The starting design is a 113-residue nanobody directed at a WxL domain-containing protein from Actinomycetes. All structures and binding outcomes described here are computed predictions, and none comes from an assay.

Target sequence: MHETSIAHDAGSVFADLPSKDGFTWRPHALVEKWDQEQVDWVARRTGVLVPSGDLLAAHVAPYDVAEAAGNLLTTAGLNRLTSLLIGAGGQALTNTSARLGVGNSTTAAAVGQTDLQASAGSANRQFKVMDATYPQQSNGVVTAKSTFATGEANFAWQEWCLDIGTPTVADGTTVNAVMLNRKVESLGTKVSGAWALTVTITIA

Starting design: DVQLVESGGGLVQPGGSLRLSCAASESIEFFLGLAWYRQGPGEQRELVAVIILGDRKHYADSVKGRFTISRDNAKNMVYLLMSNLRPEDTAVYYCNRRNREPWGQGTQVTVSS

In silico complex, binder last:
């Protein structure tokens, strides 16, 4: 069994190649959603006031989930990845440098974009640090995860990204350094509780 | 867009069992999650079960211990095995990725004595 595709993405550096011999960049996202009552229940049961998505999942089912396939690698992301490959510098994707971003813009994705397209400010967008133990790698799959707690990212999640950056909080948001990808997809509107975003990138 | 088609519903007596199937039009191997929802007469659609992040499963409290979600990536299928069915389980059942359009036709489950 093999998958044959010719994907047409405007401005993509990587095209999906026909056959199992091709190289692909395949991001996927999952949002797990807990309401405030669920968060509070877990906090009381465990003594952890701000539970991570993994802790929440261990104790209570999310009230909903949303799954999406990601978009392709940005030009800036490709340049960072290939610079890292040859040891030419730049921050790698680490617990302290990786960020997952969400925002409320529906502006169409383009490979030349370097940032979320939502307007500045925490009412419209947020980048969140990795949960403990993330990112992880296993057999060509990179997994990143961030938990957006009560009071965070309470807006419509219309776009998401994975980026590499040193955190700088200039206006209540993390400054984006290198955005690896951006996807426009409605994942729901957060109003309270905790939402955990997991992104996998399969490179094969 | 991936199409998801539900089947396997029917009329069953209380205490009975059914297995619902969700057939995907594309490979589900890399999907991080799939879910079953149900909508009873005059009710809002509610989450019943999810299978996420490989093989992690969650269930609504009302079905926990009675329903089992599973997936078969080779067949592009997600299943909901329902046992010890009750009249309150009567609903149209849907599978979905994002709890939004597009929805399939669903499959009717009716539990009647």
């Amino acid at each position: 069994m093999h998958e044959t595709s010719i994907a047409h993405d405007a401005g993509s550096v990587f095209a999906d190649l026909p056959s199992k011999d091709g190289f692909t960049w395949r991001p996927h996202a999952l949002v797990e959603k807990w309401d405030q009552e669920q968060v509070d229940w877990v906090a009381r049961r465990t003594g952890v006031l701000v539970p991570s998505g993994d802790l929440l999942a261990a104790h209570v089912a999310p009230y909903d989930v949303a799954e999406a396939a990601g978009n392709l690698l940005t030009t800036a992301g490709l340049n960072r990845l290939t610079s890292l490959l040859i040891g030419a510098g730049g921050q790698a994707l680490t617990n302290t440098s990786a960020r997952l971003g969400v925002g409320n813009s529906t502006t169409a994705a383009a490979v030349g974009q370097t940032d979320l397209q939502a307007s500045a400010g925490s009412a419209n967008r947020q980048f969140k640090v990795m949960d403990a133990t993330y990112p992880q790698q296993s057999n060509g799959v990179v997994t990143a995860k961030s938990t957006f707690a009560t009071g965070e990212a309470n807006f419509a999640w219309q776009e998401w990204c994975l980026d590499i950056g040193t955190p700088t909080v200039a206006d209540g948001t993390t400054v984006n350094a290198v955005m690896l990808n951006r996807k426009v997809e409605s994942l729901g509107t957060k109003v309270s509780g905790a939402w955990a975003l997991t992104v996998t990138i399969t490179i094969a | 867009d991936v199409q998801l088609v539900e089947s396997g519903g029917g009329l069953v007596q209380p205490g009975g069992s059914l297995r619902l199937s969700c057939a995907a039009s594309e490979s589900i191997e890399f999907f991080l999650g799939l879910a079953w929802y149900r909508q009873g007469p005059g009710e809002q659609r509610e989450l019943v079960a999810v299978i996420i992040l490989g093989d992690r499963k969650h269930y609504a409290d009302s079905v926990k211990g009675r329903f089992t979600i599973s997936r078969d990536n080779a067949k592009n299928m997600v299943y909901l095995l329902m046992s010890n069915l009750r009249p309150e389980d009567t609903a149209v059942y849907y599978c979905n990725r994002r709890n939004r359009e597009p929805w399939g036709q669903g499959t009717q489950v009716t539990v009647s004595s």

Residues are numbered sequentially along each chain, not by an antibody scheme. The nanobody sits across the target's strands and adjoining loops. Its CDR1 lies on the strand bearing target His28 and Leu30, CDR2 reaches target Glu32 and Pro62, and CDR3 meets the acidic target residues Asp64, Glu67 and Glu185. In the binder's framework, Tyr37 hydrogen-bonds to target Asp64 and Leu47 rests on target Tyr63. Each variant is made from the best binder so far, called the parent.

## Variant 1: F31M, Y59P, R100P

In the parent, Phe31 rests on target Glu67, Tyr59 grazes target Ala61, and Arg100 bonds to target Glu185 and the Ser186 backbone. Predicted binding strength for the variant is far lower than for the parent.

Met31 and Pro59 keep similar contacts, but Pro100 loses both polar interactions, and some packing disappears elsewhere. The prolines may distort the binder's backbone, although neither is tested alone.

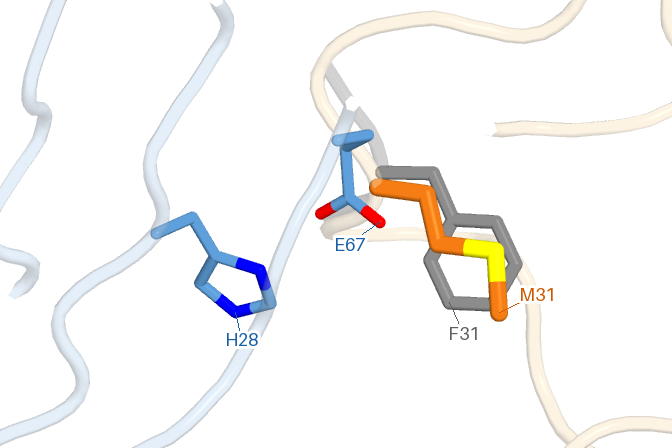
F31M is shown near target His28 and Glu67, with the old side chain gray, the new one orange and target residues blue. In every panel, a dashed line is a polar contact in that particular model; only those that persist from model to model count as bonds in the text.

## Variant 2: F31V, R98I, N99D

The parent's Phe31 contacts target Glu67, Arg98 bonds to target Glu185 and the Glu67 backbone, and Asn99 hydrogen-bonds to target Asp64. Assessed against the parent, the variant's modelled binding is judged much worse.

Val31 makes only faint contact, Ile98 trades polar bonds for packing, and Asp99 puts a negative charge beside target Asp64. Repulsion there plausibly contributes, as may the lost backbone hydrogen bond between binder Leu32 and target Glu67.

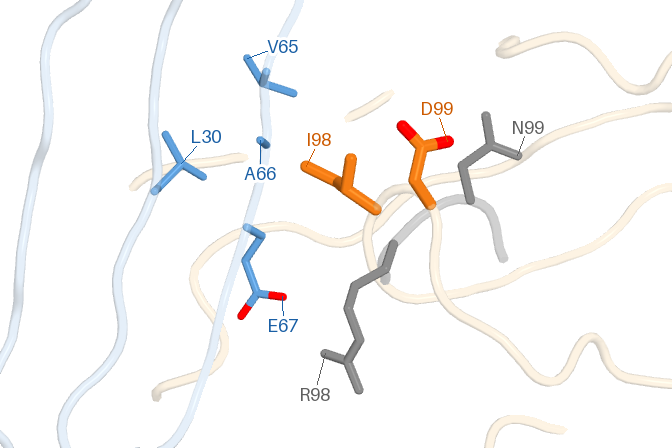
R98I and N99D are shown near target Val65, Ala66 and Glu67, with the old binder laid onto the new pose.

## Variant 3: L32S, G33R, R98H

Binder Leu32 nestles among target His28, Ala29, Leu30 and Thr200, Gly33 skims target Leu30 and Glu67, and Arg98 pairs with target Glu185. With these mutations, predicted affinity decreases sharply relative to the parent.

The variant cannot be placed reliably, so its contacts are unknown. Removing a hydrophobic anchor while crowding the next position is a possible cause.

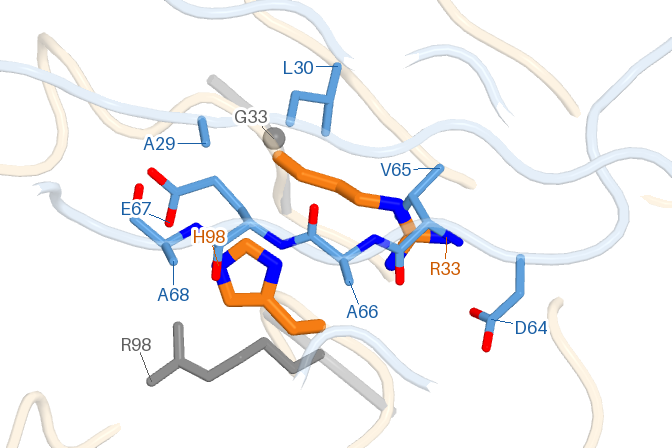
R98H and G33R are shown near target Leu30 and Asp64 to Ala68, with the variant laid onto the parent's pose.

## Variant 4: I52V, N99S, R100T

The parent's Ile52 lies against target Leu30 and Glu32, Asn99 bonds to target Asp64, and Arg100 engages target Glu185 and Ser186. Compared with the parent, these mutations produce tighter predicted binding, and all three are carried forward.

Val52 still contacts target Leu30 and Ser99 keeps the hydrogen bond, while Thr100 has no stable partner. The contacts do not explain the gain, but they suggest that the Arg100 salt bridge is dispensable.

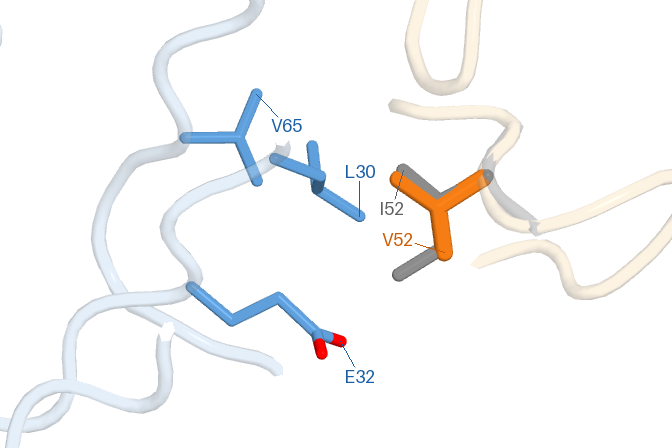
I52V is shown with target Leu30, Glu32 and Val65.

## Variant 5: F30I, L32M

Binder Phe30 covers target Arg26, His28 and Thr202, with a backbone hydrogen bond to His28. Binder Leu32 fills the adjacent patch and makes a backbone hydrogen bond to target Glu67. Computed binding strength appears far lower than for the parent.

Ile30 touches only target His28. Met32 preserves the leucine's packing, but both backbone bonds disappear, suggesting that CDR1 needs the proper shape as well as hydrophobicity.

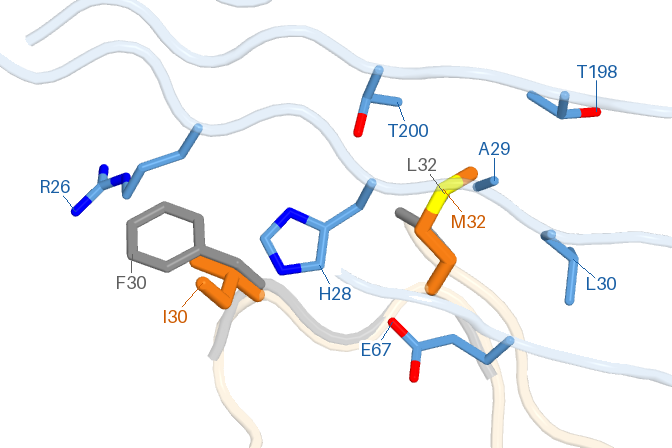
L32M and F30I are shown with target Arg26, His28, Leu30, Glu67 and Thr200.

## Variant 6: G33R, R56P, R97L

In the parent, Gly33 lies near target Leu30, Arg56 forms a salt bridge with target Glu32, and Arg97 holds target Glu67 through both backbone and side chain. The variant is weighed against the parent, and its predicted binding is judged far worse.

No dependable pose emerges. Bulk at position 33, proline in CDR2 and the removal of two salt bridges could each contribute.

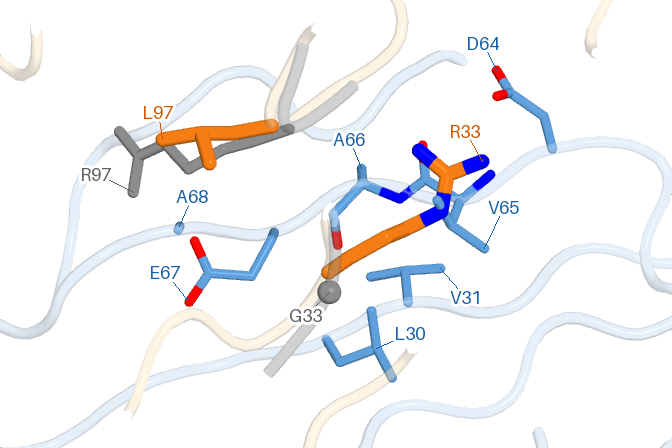
R97L and G33R are shown near target Leu30, Val65 and Glu67, with the variant laid onto the parent's pose.

## Variant 7: H58Y, R98G, E101S

Binder His58 rests on target Ala57, Ala61 and Pro62, Arg98 engages target Ala66, Glu67 and Glu185, and Glu101 has no lasting contact. Modelled affinity increases relative to the parent, and this variant becomes the new parent.

Tyr58 retains the ring packing and adds a hydrogen bond to target Glu32, a likely source of the gain, though it is not isolated. Gly98 gives up the arginine's bonds, Ser101 brushes target Glu67, and binder Thr100 now reaches target Leu187. Removing a glutamate near an acidic surface may also help.

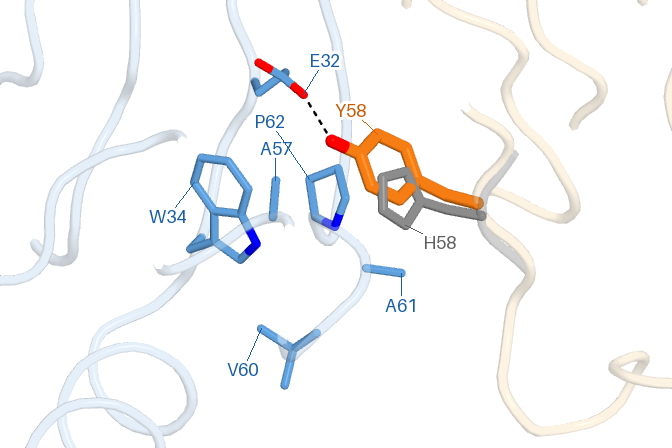
H58Y is shown with target Glu32, Ala57, Ala61 and Pro62.

## Variant 8: F30T, F31H, Y58V

The parent's Phe30 spans target Arg26, His28 and Thr202, Phe31 contacts target His28 and Glu67, and Tyr58 bridges target Glu32 and the patch around Ala61. These mutations produce much looser predicted binding than the parent shows.

Thr30 and His31 hydrogen-bond to target His28 and Glu67, respectively, while Val58 reaches only target Ala61. The new polar bonds, and a restored salt bridge from binder Arg56, apparently cannot replace the broad aromatic contacts.

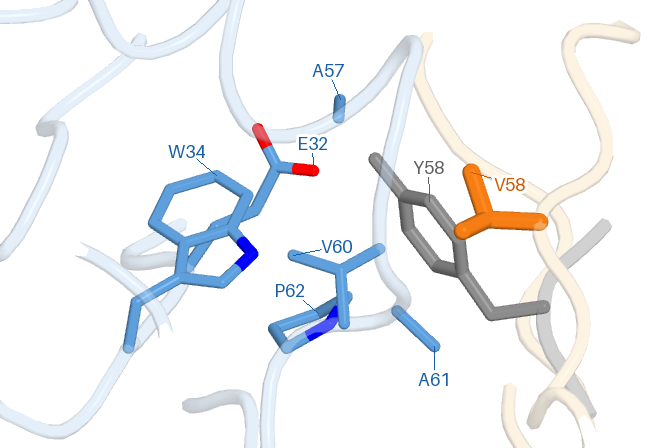
Y58V is shown with target Glu32, Ala57, Ala61 and Pro62.

## Variant 9: V50Y, Y58H, Y59W

Binder Val50 sits on target Val65, Tyr58 bonds to target Glu32, and Tyr59 only grazes target Ala61. Predicted binding strength is far below that of the parent.

Tyr50 takes over the hydrogen bond to target Glu32, but His58 and Trp59 make only light contact, and CDR1 loses packing. Histidine packs well at position 58 in earlier designs, so the larger Tyr50 may be displacing it.

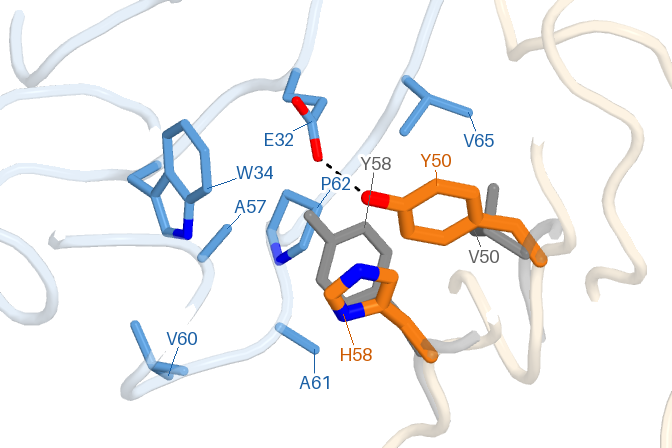
Y58H and V50Y are shown with target Glu32, Ala61, Pro62 and Val65.

## Variant 10: F30G, R56K, S101G

In the parent, Phe30 covers target Arg26, His28 and Thr202, Arg56 rests on target Ala57 near the like-charged Lys145, and Ser101 brushes target Glu67. Set against the parent, the variant's computed binding is judged much worse.

Gly30 keeps the backbone hydrogen bond but none of the packing. Lys56 bonds to the backbone of target Ala57, and Gly101 has no regular partner. Loss of the Phe30 ring seems the likeliest cause.

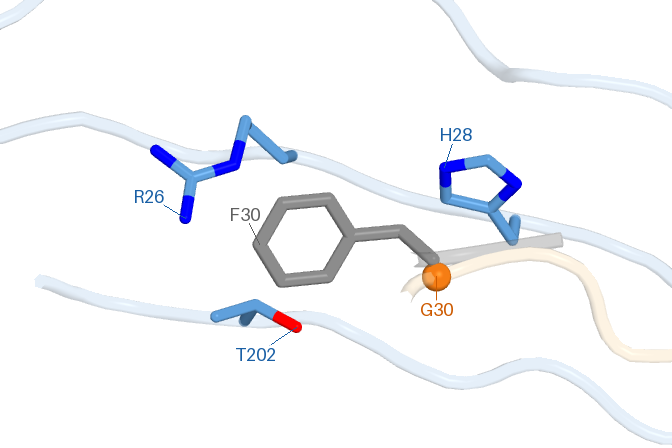
F30G is shown with target Arg26, His28 and Thr202.

## Variant 11: G33A, R56K

Binder Gly33 scarcely reaches target Leu30 and Glu67, while Arg56 contacts target Ala57 close to Lys145. Predicted affinity increases relative to the parent, and both mutations are kept.

Ala33 packs against target Glu67, and Lys56 no longer sits close to target Lys145. Binder Leu53 regains target Leu30, although Phe30 and Phe31 lose some packing. The added methyl group may fill a small gap, and reduced repulsion may contribute too.

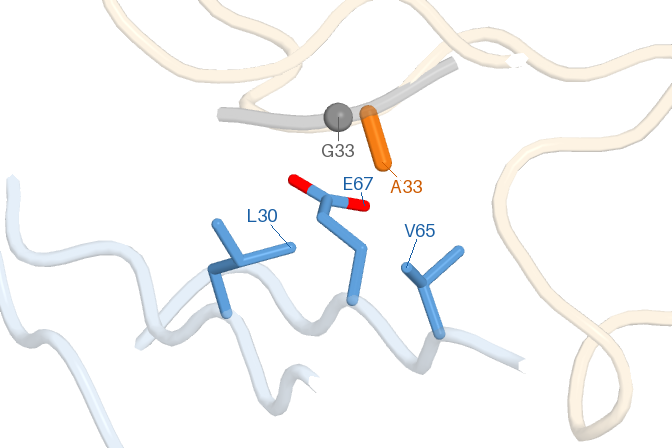
G33A is shown with target Leu30, Val65 and Glu67.

## Variant 12: F31I, L53E, Y59F

The parent's Phe31 and Tyr59 lightly touch target Glu67 and Ala61, respectively, and Leu53 lies on target Leu30 and Thr198. These mutations produce roughly equivalent predicted binding, so the parent is retained.

Glu53 loses the leucine's packing and Phe59 remains peripheral, while Ile31 settles against target Glu67 and Phe30 regains packing with target His28. These positions may be tolerant, or small gains and losses may cancel.

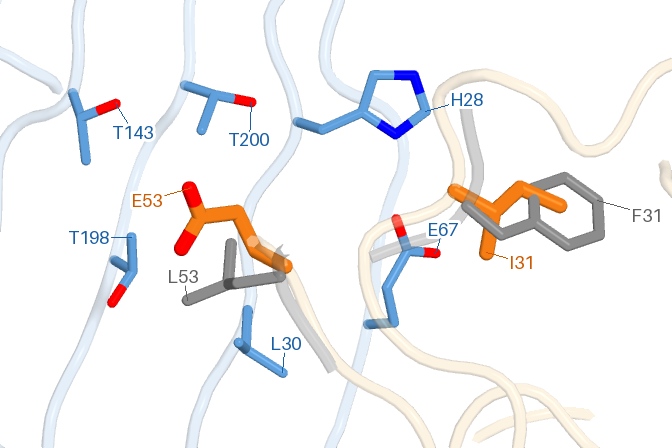
L53E and F31I are shown with target His28, Leu30, Glu67 and Thr198.

## Variant 13: F30G, T100R, S101G

Binder Phe30 rests on target Arg26 and bonds through the backbone to target His28. Thr100 engages target Ser186 and Leu187, and Ser101 skims target Glu67. Modelled binding strength appears lower than for the parent.

Arg100 bonds to target Glu185 and the Glu67 backbone, but Gly30 hardly meets the target and Gly101 has no steady contact. The salt bridge apparently fails to offset the lost ring and threonine contacts.

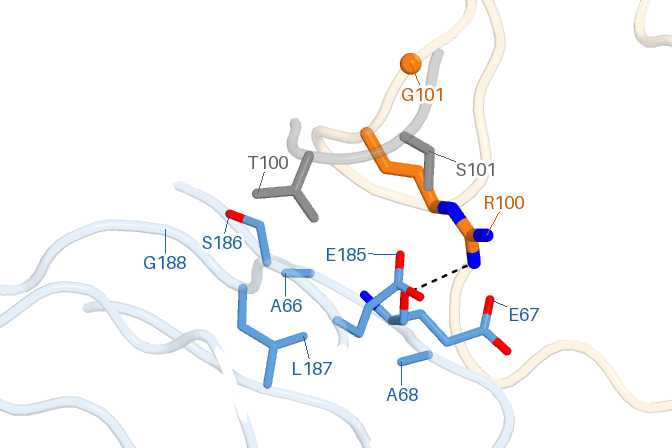
T100R and S101G are shown with target Glu67, Glu185, Ser186 and Leu187.

## Variant 14: L32Q, R97N

In the parent, Leu32 occupies the patch formed by target His28, Ala29, Leu30 and Thr200, and Arg97 forms a salt bridge with target Glu67. Evaluated against the parent, the variant's predicted binding is judged far worse.

Its position on the target is uncertain. Neutral amides probably supply neither the leucine's nonpolar fit nor the arginine's charge pairing, though the two effects cannot be separated.

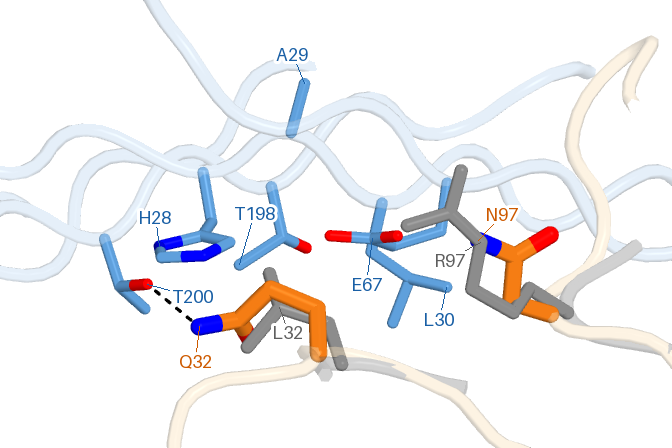
L32Q and R97N are shown with target His28, Leu30, Glu67 and Thr200.

## Variant 15: F31D, L32K, V50S

Binder Phe31 grazes target Glu67, Leu32 lies among target His28, Leu30 and Thr200, and Val50 covers target Val65. Expected affinity decreases greatly relative to the parent, which is retained.

No trustworthy pose is available. Plausibly, lysine is costly to bury, aspartate is repelled by target Glu67, and serine leaves target Val65 poorly covered.

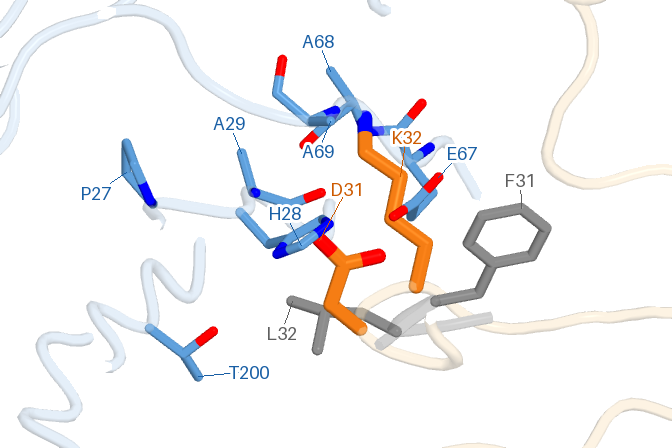
L32K and F31D are shown near target His28, Glu67 and Thr200, with the variant laid onto the parent's pose.

## Final design

The best design is variant 11, which carries G33A, I52V, R56K, H58Y, R98G, N99S, R100T and E101S. It is predicted to bind far better than the starting design, with a confidently modelled interface.

Final sequence: DVQLVESGGGLVQPGGSLRLSCAASESIEFFLALAWYRQGPGEQRELVAVIVLGDKKYYADSVKGRFTISRDNAKNMVYLLMSNLRPEDTAVYYCNRGSTSPWGQGTQVTVSS

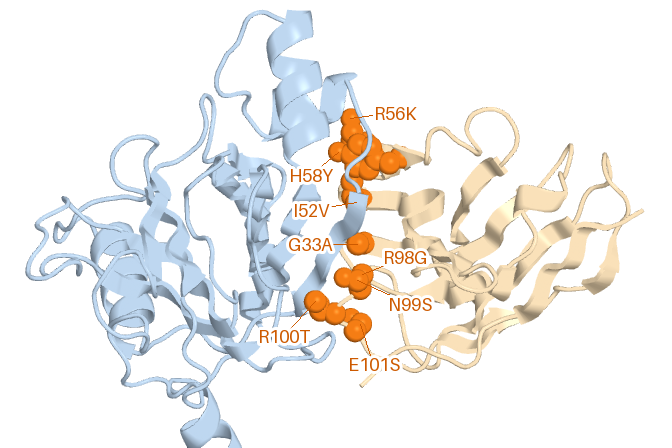
The final complex is shown with the target pale blue, the binder pale orange and side chains that differ from the start as orange spheres.

## What the predictions favor

Because every variant combines mutations, preferences at single positions are inferences. In CDR1, the predictions favor an aromatic ring at 30 against target Arg26, leucine at 32 among target His28, Leu30 and Thr200, and a small residue such as alanine at 33. In CDR2, they favor compact hydrophobic residues at 50 and 52 over target Val65 and Leu30, and tyrosine at 58, which combines packing with a hydrogen bond to target Glu32.

The favored polar contacts join binder Arg97 to target Glu67, binder Tyr37 and Ser99 to target Asp64, and binder Thr100 to the backbone of target Ser186. Arginines at binder positions 98 and 100 appear unnecessary, and positions 31, 53 and 59 allow some variation. The predictions disfavor shrinking the rings at 30 or 58, replacing Leu32 or Arg97, placing bulk at 33 or an acid at 99, and introducing proline into the binding loops.